Designing a nanobody against CinA

How can a binder grip a surface where oily side chains lie among charged and polar ones? Covering nonpolar groups is favorable, but covering polar groups strips away water that new partners must replace. This site on competence/damage-inducible protein CinA, made of helices, a strand and loops, poses that problem.

Target sequence: MTHFCETLANAVLKVCRERNLLLTTVESCTGGLIAANLTSIAGSSDVFDCGFIVYSNESKTNLVGVSPELIKTYKSVSKEVAIAMAEGGLKYSRASISVAVTGIAGPGGAYLDQPVGLVHCATAYKKHATMHQEMRFGNSDRNVIRHMTVENALNLILKYFE

Starting nanobody: QVQLQESGGGLVQPGGSLRLSCAASGDDFSRYYMGWYRQAPGHQRELVAVKILREFDYYTESVKGRFTISRDNARKMVYLQMNSLKPEDTAVYYCNAYRKFTIFPFREAYRYWGQGTQVTVSS

This is the structural model for those sequences.
């Protein structure tokens, strides 16, 4: 975890705590790193409800209710699937806010118009519009892509409170 | 593409106060988290404070309750009010801009630094 990721994680936990909000993560390409950055902060249990690691397409359906038809149509690394993952995170947890990421950390896994470094992030917040951010990190190192994804996921949560 | 210029450093007695200022120019100020770092001789640069949200700031533990960061978006200014200064606060203080969303992680394109301003708390 970078020092700045820790700062962003603290900000997320503080803003959620002060508003009595619970937060859930739905992670594919980051493998649980968003949850790990949040839970590395003492007292995070006041805010963090749970984290789903939905690495396979089947787990996206079985754990957070993403339609198999949606995955077939748009593929797992897409705006539509990221949004469905975030909204599923709300539905299948106690959280008021959910953040989801799906992407291609590389070095392999590129497919047609889905290059290495393509990541979709979405946040869902009860009574608010679901937000989405597409990120294109290029053919960077796998760990760099995953780390930058964590940072941008935390930023997208904070955007609700600007 | 962001230029940062610090000012307001100086020599102060223990228990005294200083106010650091940082003027930003170049790029859209709203795209950046603004913060202060410091570096004492023989130490690595460390985060002191960062303005995350209008209502929420982060402070390193050693300065909490003594230092206050503030931000004026209209004037593209960020400030660090330093009260109850201690000899261990002696350092070069750097203004920092950190881009909120990083689409392409190259080099230092998403982090910008000022030249620094010296703060000396004489014991």
């Amino acid at each position: 975890m970078t020092h700045f990721c820790e700062t962003l994680a603290n900000a997320v936990l503080k803003v959620c705590r002060e508003r009595n909000l619970l937060l859930t993560t739905v992670e594919s390409c980051t493998g649980g790193l968003i949850a790990a950055n949040l839970t590395s902060i003492a007292g995070s249990s006041d805010v963090f409800d749970c984290g789903f690691i939905v690495y396979s397409n089947e787990s996206k359906t079985n754990l957070v209710g993403v339609s198999p038809e949606l995955i077939k149509t748009y593929k797992s690394v897409s705006k539509e699937v990221a949004i469905a993952m975030a909204e599923g995170g709300l539905k299948y947890s106690r959280a008021s806010i959910s953040v989801a990421v799906t992407g291609i950390a590389g070095p392999g896994g590129a497919y047609l118009d889905q290059p290495v470094g393509l990541v979709h992030c979405a946040t869902a917040y009860k009574k608010h519009a679901t937000m989405h951010q597409e990120m294109r990190f290029g053919n960077s190192d796998r760990n760099v892509i995953r780390h930058m994804t964590v940072e941008n996921a935390l930023n997208l949560i904070l955007k609700y409170f600007e | 593409q962001v230029q940062l210029q610090e000012s307001g450093g100086g020599l102060v007695q223990p228990g005294g106060s200083l106010r650091l200022s940082c003027a930003a120019s170049g790029d859209d100020f709203s795209r950046y988290y603004m913060g202060w770092y410091r570096q004492a001789p023989g130490h690595q640069r460390e985060l002191v404070a960062v303005k995350i949200l209008r209502e929420f700031d982060y402070y390193t533990e050693s300065v909490k309750g003594r230092f206050t960061i503030s931000r004026d978006n209209a004037r593209k200014m960020v400030y660090l009010q330093m009260n109850s200064l201690k000899p261990e606060d002696t350092a070069v203080y750097y203004c920092n801009a950190y881009r909120k969303f990083t689409i392409f992680p190259f080099r230092e394109a998403y982090r910008y630094w000022g030249q620094g301003t010296q703060v000396t708390v004489s014991s």

All structures here are computed, and every verdict on binding comes from a model's assessment of the interface rather than a measurement. Numbering is sequential along each chain and follows no antibody scheme. Each mutant is made from, and compared with, the best design so far, called the parent. Replacements are always in the binder.

1. Evaluate I52L: better binder, worse binder, or equivalent? Result: A far worse binder is predicted. Ile52, in the binder's CDR2 loop, rests against the target's helical Thr7, Ala11 and Leu158, while the mutant cannot be placed reliably. Leucine is similarly oily but branches farther from the backbone, which suggests that shape matters here.

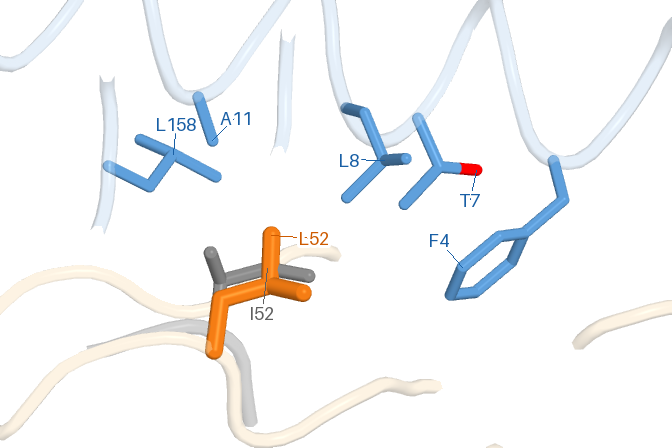
I52L beside target Phe4, Thr7, Leu8, Ala11 and Leu158, with the old side chain gray, the new one orange and target residues blue. In every panel, a dashed line is a polar contact in that particular model; the description keeps to bonds found in a majority of the models.

2. Could F56H with F101H cost the binder some of its grip? Result: Yes, the predicted grip loosens. His56 hydrogen-bonds to target Glu18 but gives up phenylalanine's packing against Lys14 and Arg19. In CDR3, His101 keeps target Asn155 and loses Gln133 and Leu156. The smaller, more polar rings may cover too little surface, though neither is tested alone.

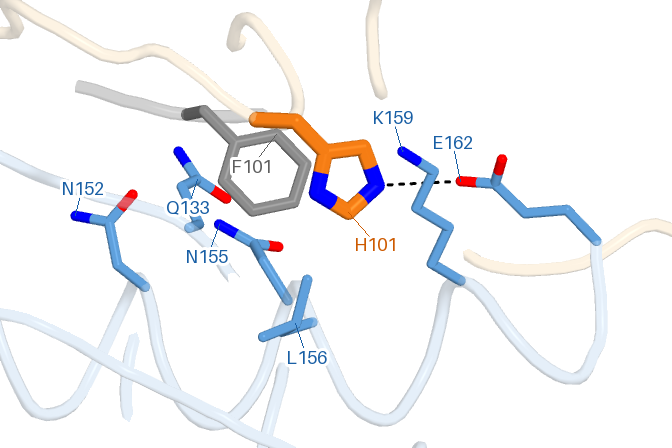
F101H beside target Gln133, Asn155 and Leu156.

3. Does I52K with F101Y compromise binding relative to the parent? Result: Yes, predicted binding suffers greatly. No dependable complex emerges, so the new contacts are unknown. Lysine may bring an unpaired charge to where Ile52 meets target Ala11 and Leu158, but the tyrosine could share the blame.

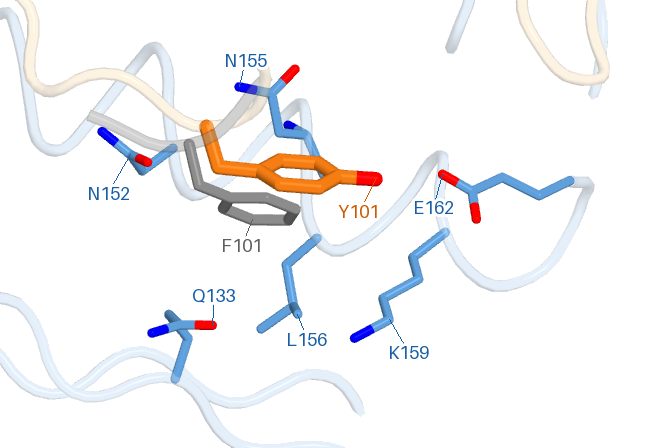
F101Y laid onto the parent's pose, near target Gln133, Asn155 and Leu156.

4. Evaluate F56D with T102G: better, worse, or equivalent? Result: Far worse, by prediction. The model finds no convincing placement. Aspartate removes the ring lying against target Val15 and could repel Glu18, while glycine removes the side chain touching target Met148. Either might be responsible.

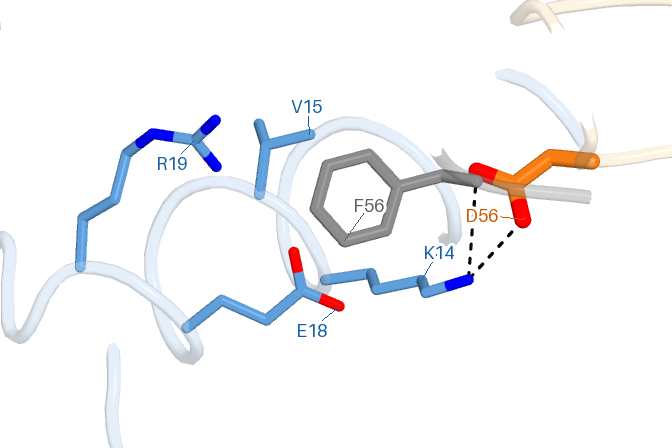
F56D beside target Lys14, Val15, Glu18 and Arg19.

5. Could Y98R with I103T weaken the binder's hold? Result: No, the computed hold tightens, and this mutant becomes the parent. Arg98 retains tyrosine's packing against target Phe4 and turns a hydrogen bond with Glu151 into a salt bridge. Its long stem and charged tip plausibly suit this mixed patch. Thr103, like the isoleucine before it, only grazes the target, though its contribution cannot be separated.

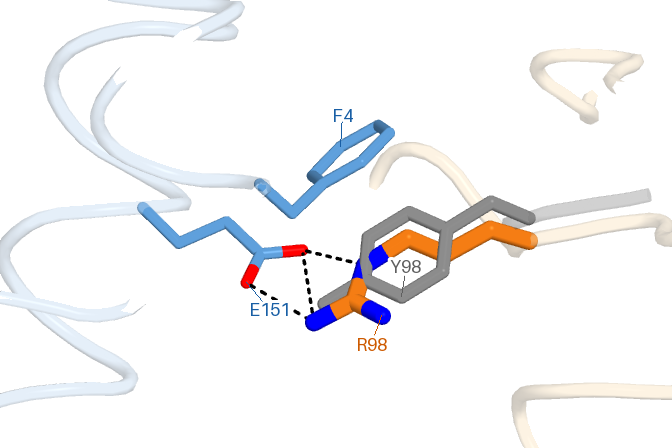
Y98R beside target Phe4 and Glu151.

6. Does E55F with F101Y compromise binding? Result: Yes, modelled binding weakens. Glu55 lightly touches target Lys14 and Arg19, whereas Phe55 finds no lasting partner. Tyr101 reaches target Lys159 and hydrogen-bonds to Glu162, but leaves Gln133, Asn152 and Leu156. Lost charge attraction or shifted packing could explain the decline.

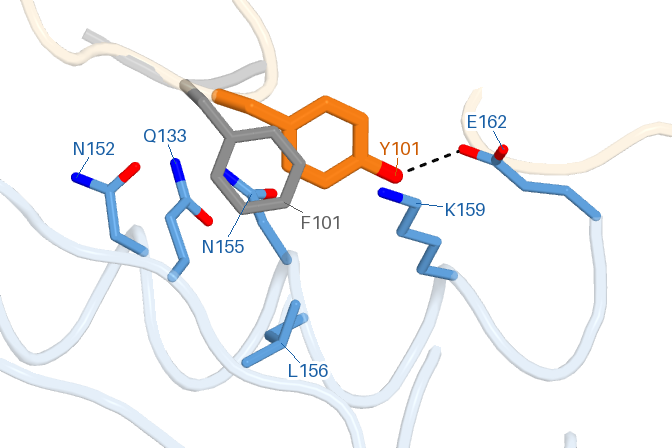
F101Y beside target Asn155, Leu156, Lys159 and Glu162.

7. Evaluate F104G: better, worse, or equivalent? Result: A better binder is predicted, and the replacement is carried forward. Phe104 leans on target Arg136, while glycine merely brushes Arg136 and Phe137. Nearby, binder Thr102 gains a backbone hydrogen bond to target Asn152, and binder Thr103 meets target Gln133, although some other packing is lost. Glycine's flexibility may let CDR3 settle more comfortably.

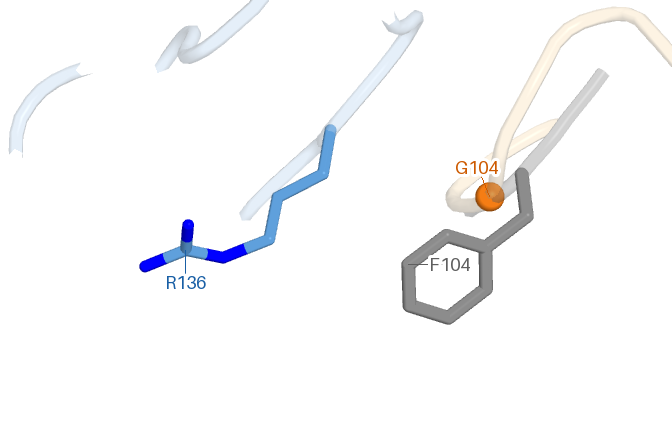
F104G beside target Arg136.

8. Could L53I, Y58L and K100R together cost some grip? Result: Yes, the predicted grip loosens sharply. Leu53 covers target Val15, Leu158, Phe161 and Glu162, but Ile53 reaches only Val15. Leu58 still touches target Thr7, and Arg100 preserves lysine's bonds to target Asn155 and Glu162. The altered branching at binder position 53 is thus the likeliest cause, though it is not isolated.

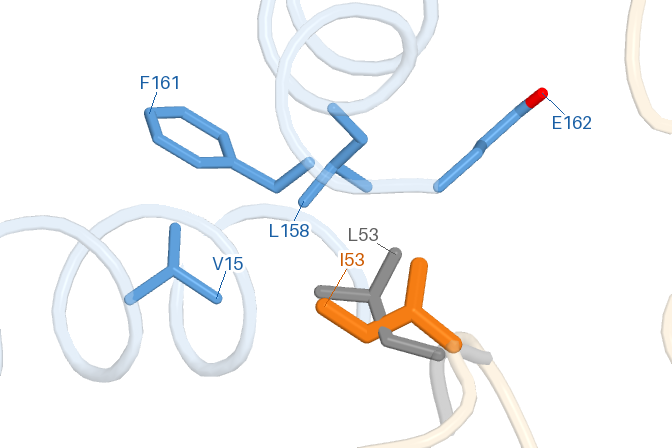
L53I beside target Val15, Leu158, Phe161 and Glu162.

9. Do Y58E, T102V and F106L compromise binding? Result: No, they are a predicted improvement and pass into the parent. Leu106 keeps phenylalanine's contacts with target Val144 and Met148, adds Phe137 and Ser140, and hydrogen-bonds to Phe137 backbone to backbone. Val102, with a methyl in place of threonine's hydroxyl, gains target Met148, while Glu58 stays against target Thr7. A snugger nonpolar fit around the methionine may contribute to the joint gain.

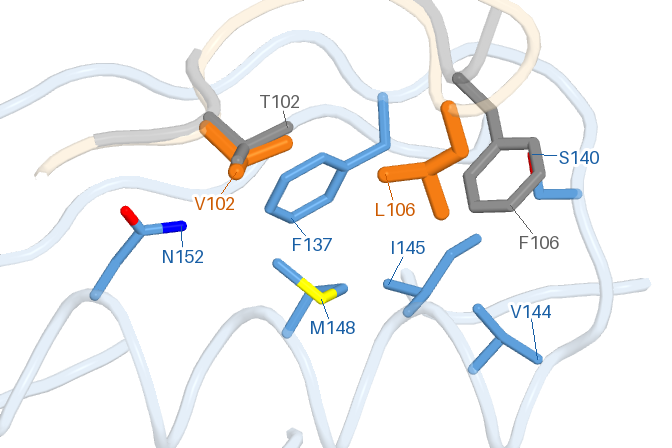
F106L and T102V beside target Phe137, Ser140, Val144, Met148 and Asn152.

10. Evaluate Y33H, R54P, F101L and P105N together: better, worse, or equivalent? Result: Better in the computed comparison, so this is the new parent. In CDR1, His33 preserves tyrosine's packing against target Phe4 and Leu8 and its hydrogen bond to Asn155. Leu101 trades target Leu156 and Lys159 for Asn152, and Pro54 just skims target Phe161. Asn105 forms a backbone hydrogen bond with target Arg136 that proline lacks. Binder Ile52 and Leu53 also regain helical contacts, so the benefit may be spread out.

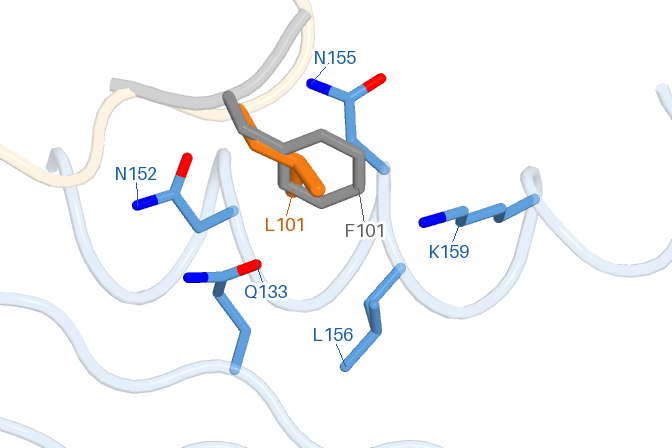
F101L beside target Asn152, Asn155, Leu156 and Lys159.

11. Could R98G loosen the binder's grip? Result: Yes, a looser grip is expected. Glycine loses both the packing against target Phe4 and the salt bridge to Glu151. This lone replacement supports a role for the arginine side chain, without showing which interaction matters more.

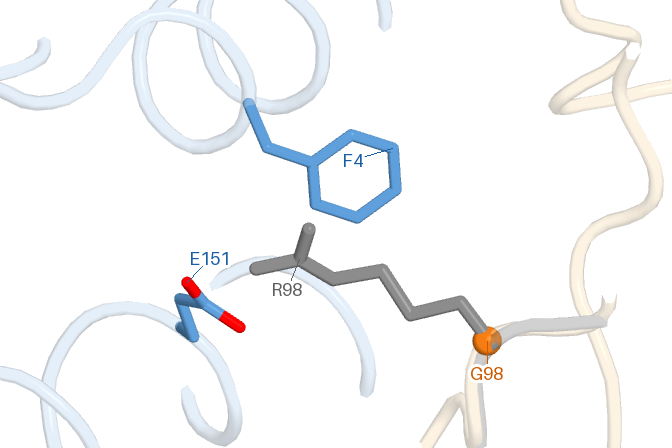
R98G beside target Phe4 and Glu151.

12. Do I52N, F56Y, T103A and G104F compromise binding? Result: Yes, severely, according to the prediction. Ile52 nestles among target Phe4, Thr7, Leu8 and Ala11, which polar Asn52 scarcely reaches. Tyr56 keeps target Lys14 but loses Asn10 and Ala11. Ala103 retains the backbone bond to target Arg136 but loses Gln133, and Phe104 adds no firm contact. The accumulated loss of packing probably matters.

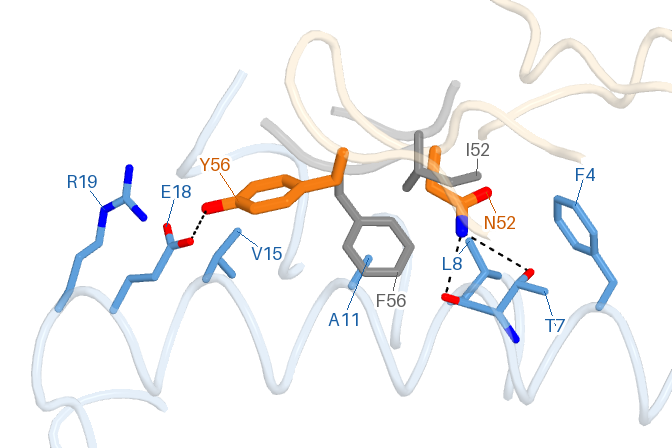
F56Y and I52N beside target Phe4, Thr7, Leu8, Ala11 and Val15.

13. Evaluate N105P: better, worse, or equivalent? Result: About equivalent in predicted binding, and the parent stays. Proline forfeits the backbone hydrogen bond to target Arg136, while binder Leu106 picks up target Val144. Either these changes offset each other or that bond is worth little.

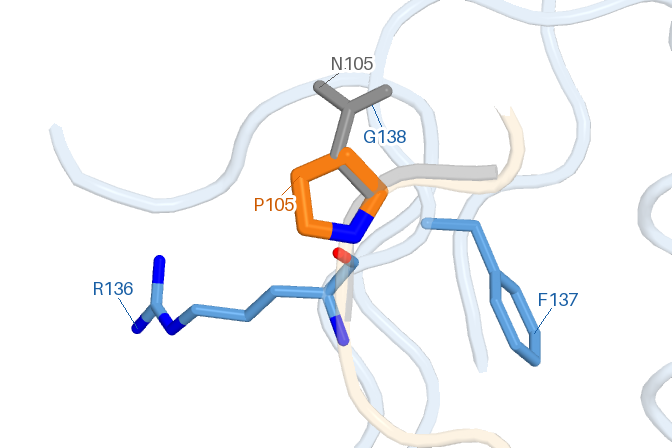
N105P beside target Arg136, Phe137 and Gly138.

14. Could H33L, I52E, T103S and L106W cost some grip? Result: Yes, the modelled grip is much weaker. The complex is too uncertain for contacts to be read. Leu33 cannot make histidine's side-chain hydrogen bonds, Glu52 brings charge to a largely nonpolar patch, and Ser103 offers less packing surface. Trp106 might crowd target Phe137 and Met148. These remain conjectures.

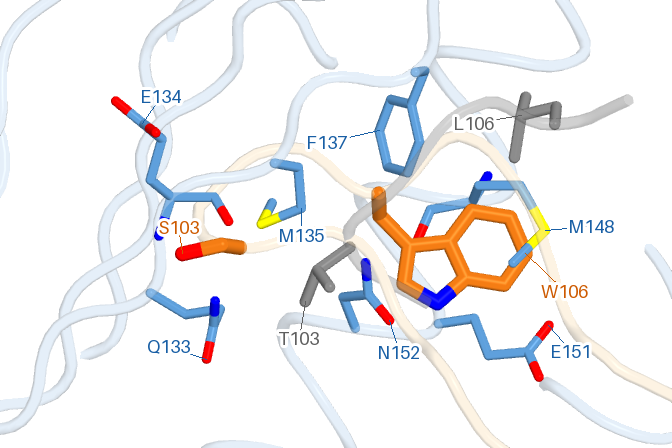
L106W and T103S laid onto the parent's pose, near target Gln133, Phe137 and Met148.

15. Does I52P compromise binding relative to the parent? Result: Yes, predicted binding falls. Proline keeps target Ala11 but loses Phe4, Thr7 and Leu8. Backbone hydrogen bonds from binder Glu55 to target Lys14 and binder Leu106 to target Phe137 also disappear, suggesting that the rigid ring disturbs the wider fit.

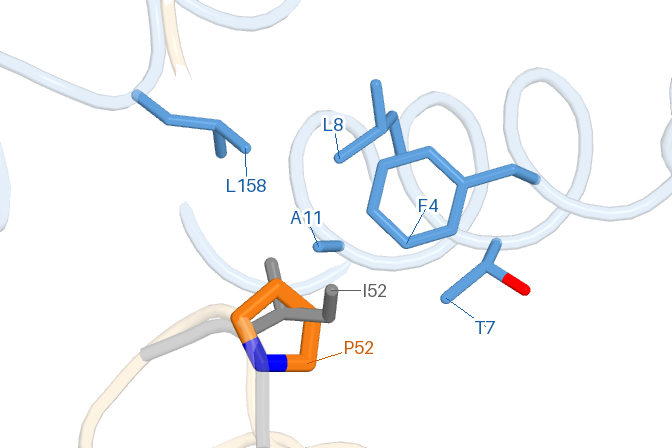
I52P beside target Phe4, Thr7, Leu8 and Ala11.

16. Evaluate I52E alone: better, worse, or equivalent? Result: A worse binder is predicted. Glu52 hydrogen-bonds to target Thr7 and still touches Ala11, but leaves Phe4 and Leu8. The polar bond apparently fails to repay the lost nonpolar packing. The contacts do not explain why leucine, in an earlier parent, costs more than glutamate does here.

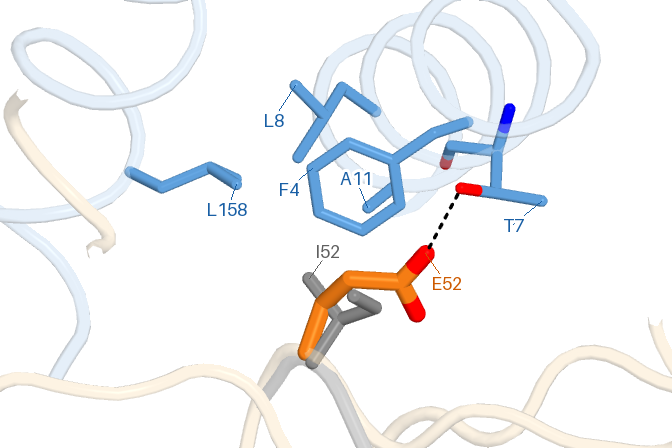
I52E beside target Phe4, Thr7, Leu8 and Ala11.

The best design is mutant 10, which carries Y33H, R54P, Y58E, Y98R, F101L, T102V, I103T, F104G, P105N and F106L. Its interface is modelled with confidence, and its predicted binding is far better than the starting nanobody's.

Final sequence: QVQLQESGGGLVQPGGSLRLSCAASGDDFSRYHMGWYRQAPGHQRELVAVKILPEFDEYTESVKGRFTISRDNARKMVYLQMNSLKPEDTAVYYCNARRKLVTGNLREAYRYWGQGTQVTVSS

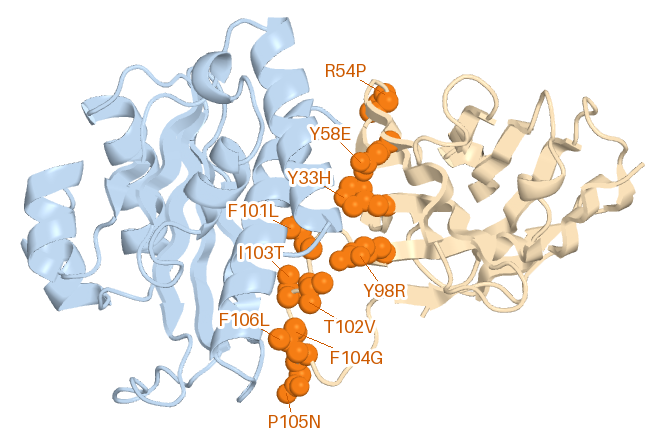
The final complex, with the target pale blue, the binder pale orange and side chains that differ from the start shown as orange spheres.

What does this target want from a binder? Against the helices, the predictions favor closely fitting nonpolar side chains: binder Ile52 most clearly, with Leu53 and Phe56 supported only by combined replacements. They also favor matched polar partners, with binder Arg98 meeting target Glu151 while covering Phe4. The best design likewise pairs binder Lys100 with target Glu162, and binder His33 with target Asn155.

In CDR3, the favored combination puts binder Leu101 against target Asn152 and Asn155, and binder Val102 and Leu106 around target Met148. Flexible binder Gly104 sits in a stretch that hydrogen-bonds to the backbone of target Arg136 and Phe137, and binder position 105 accepts asparagine or proline. The predictions argue against reshaping or charging binder position 52, stripping the side chain from 98 or restoring bulk at 104, and, less certainly, against more polar side chains at 56 and 101.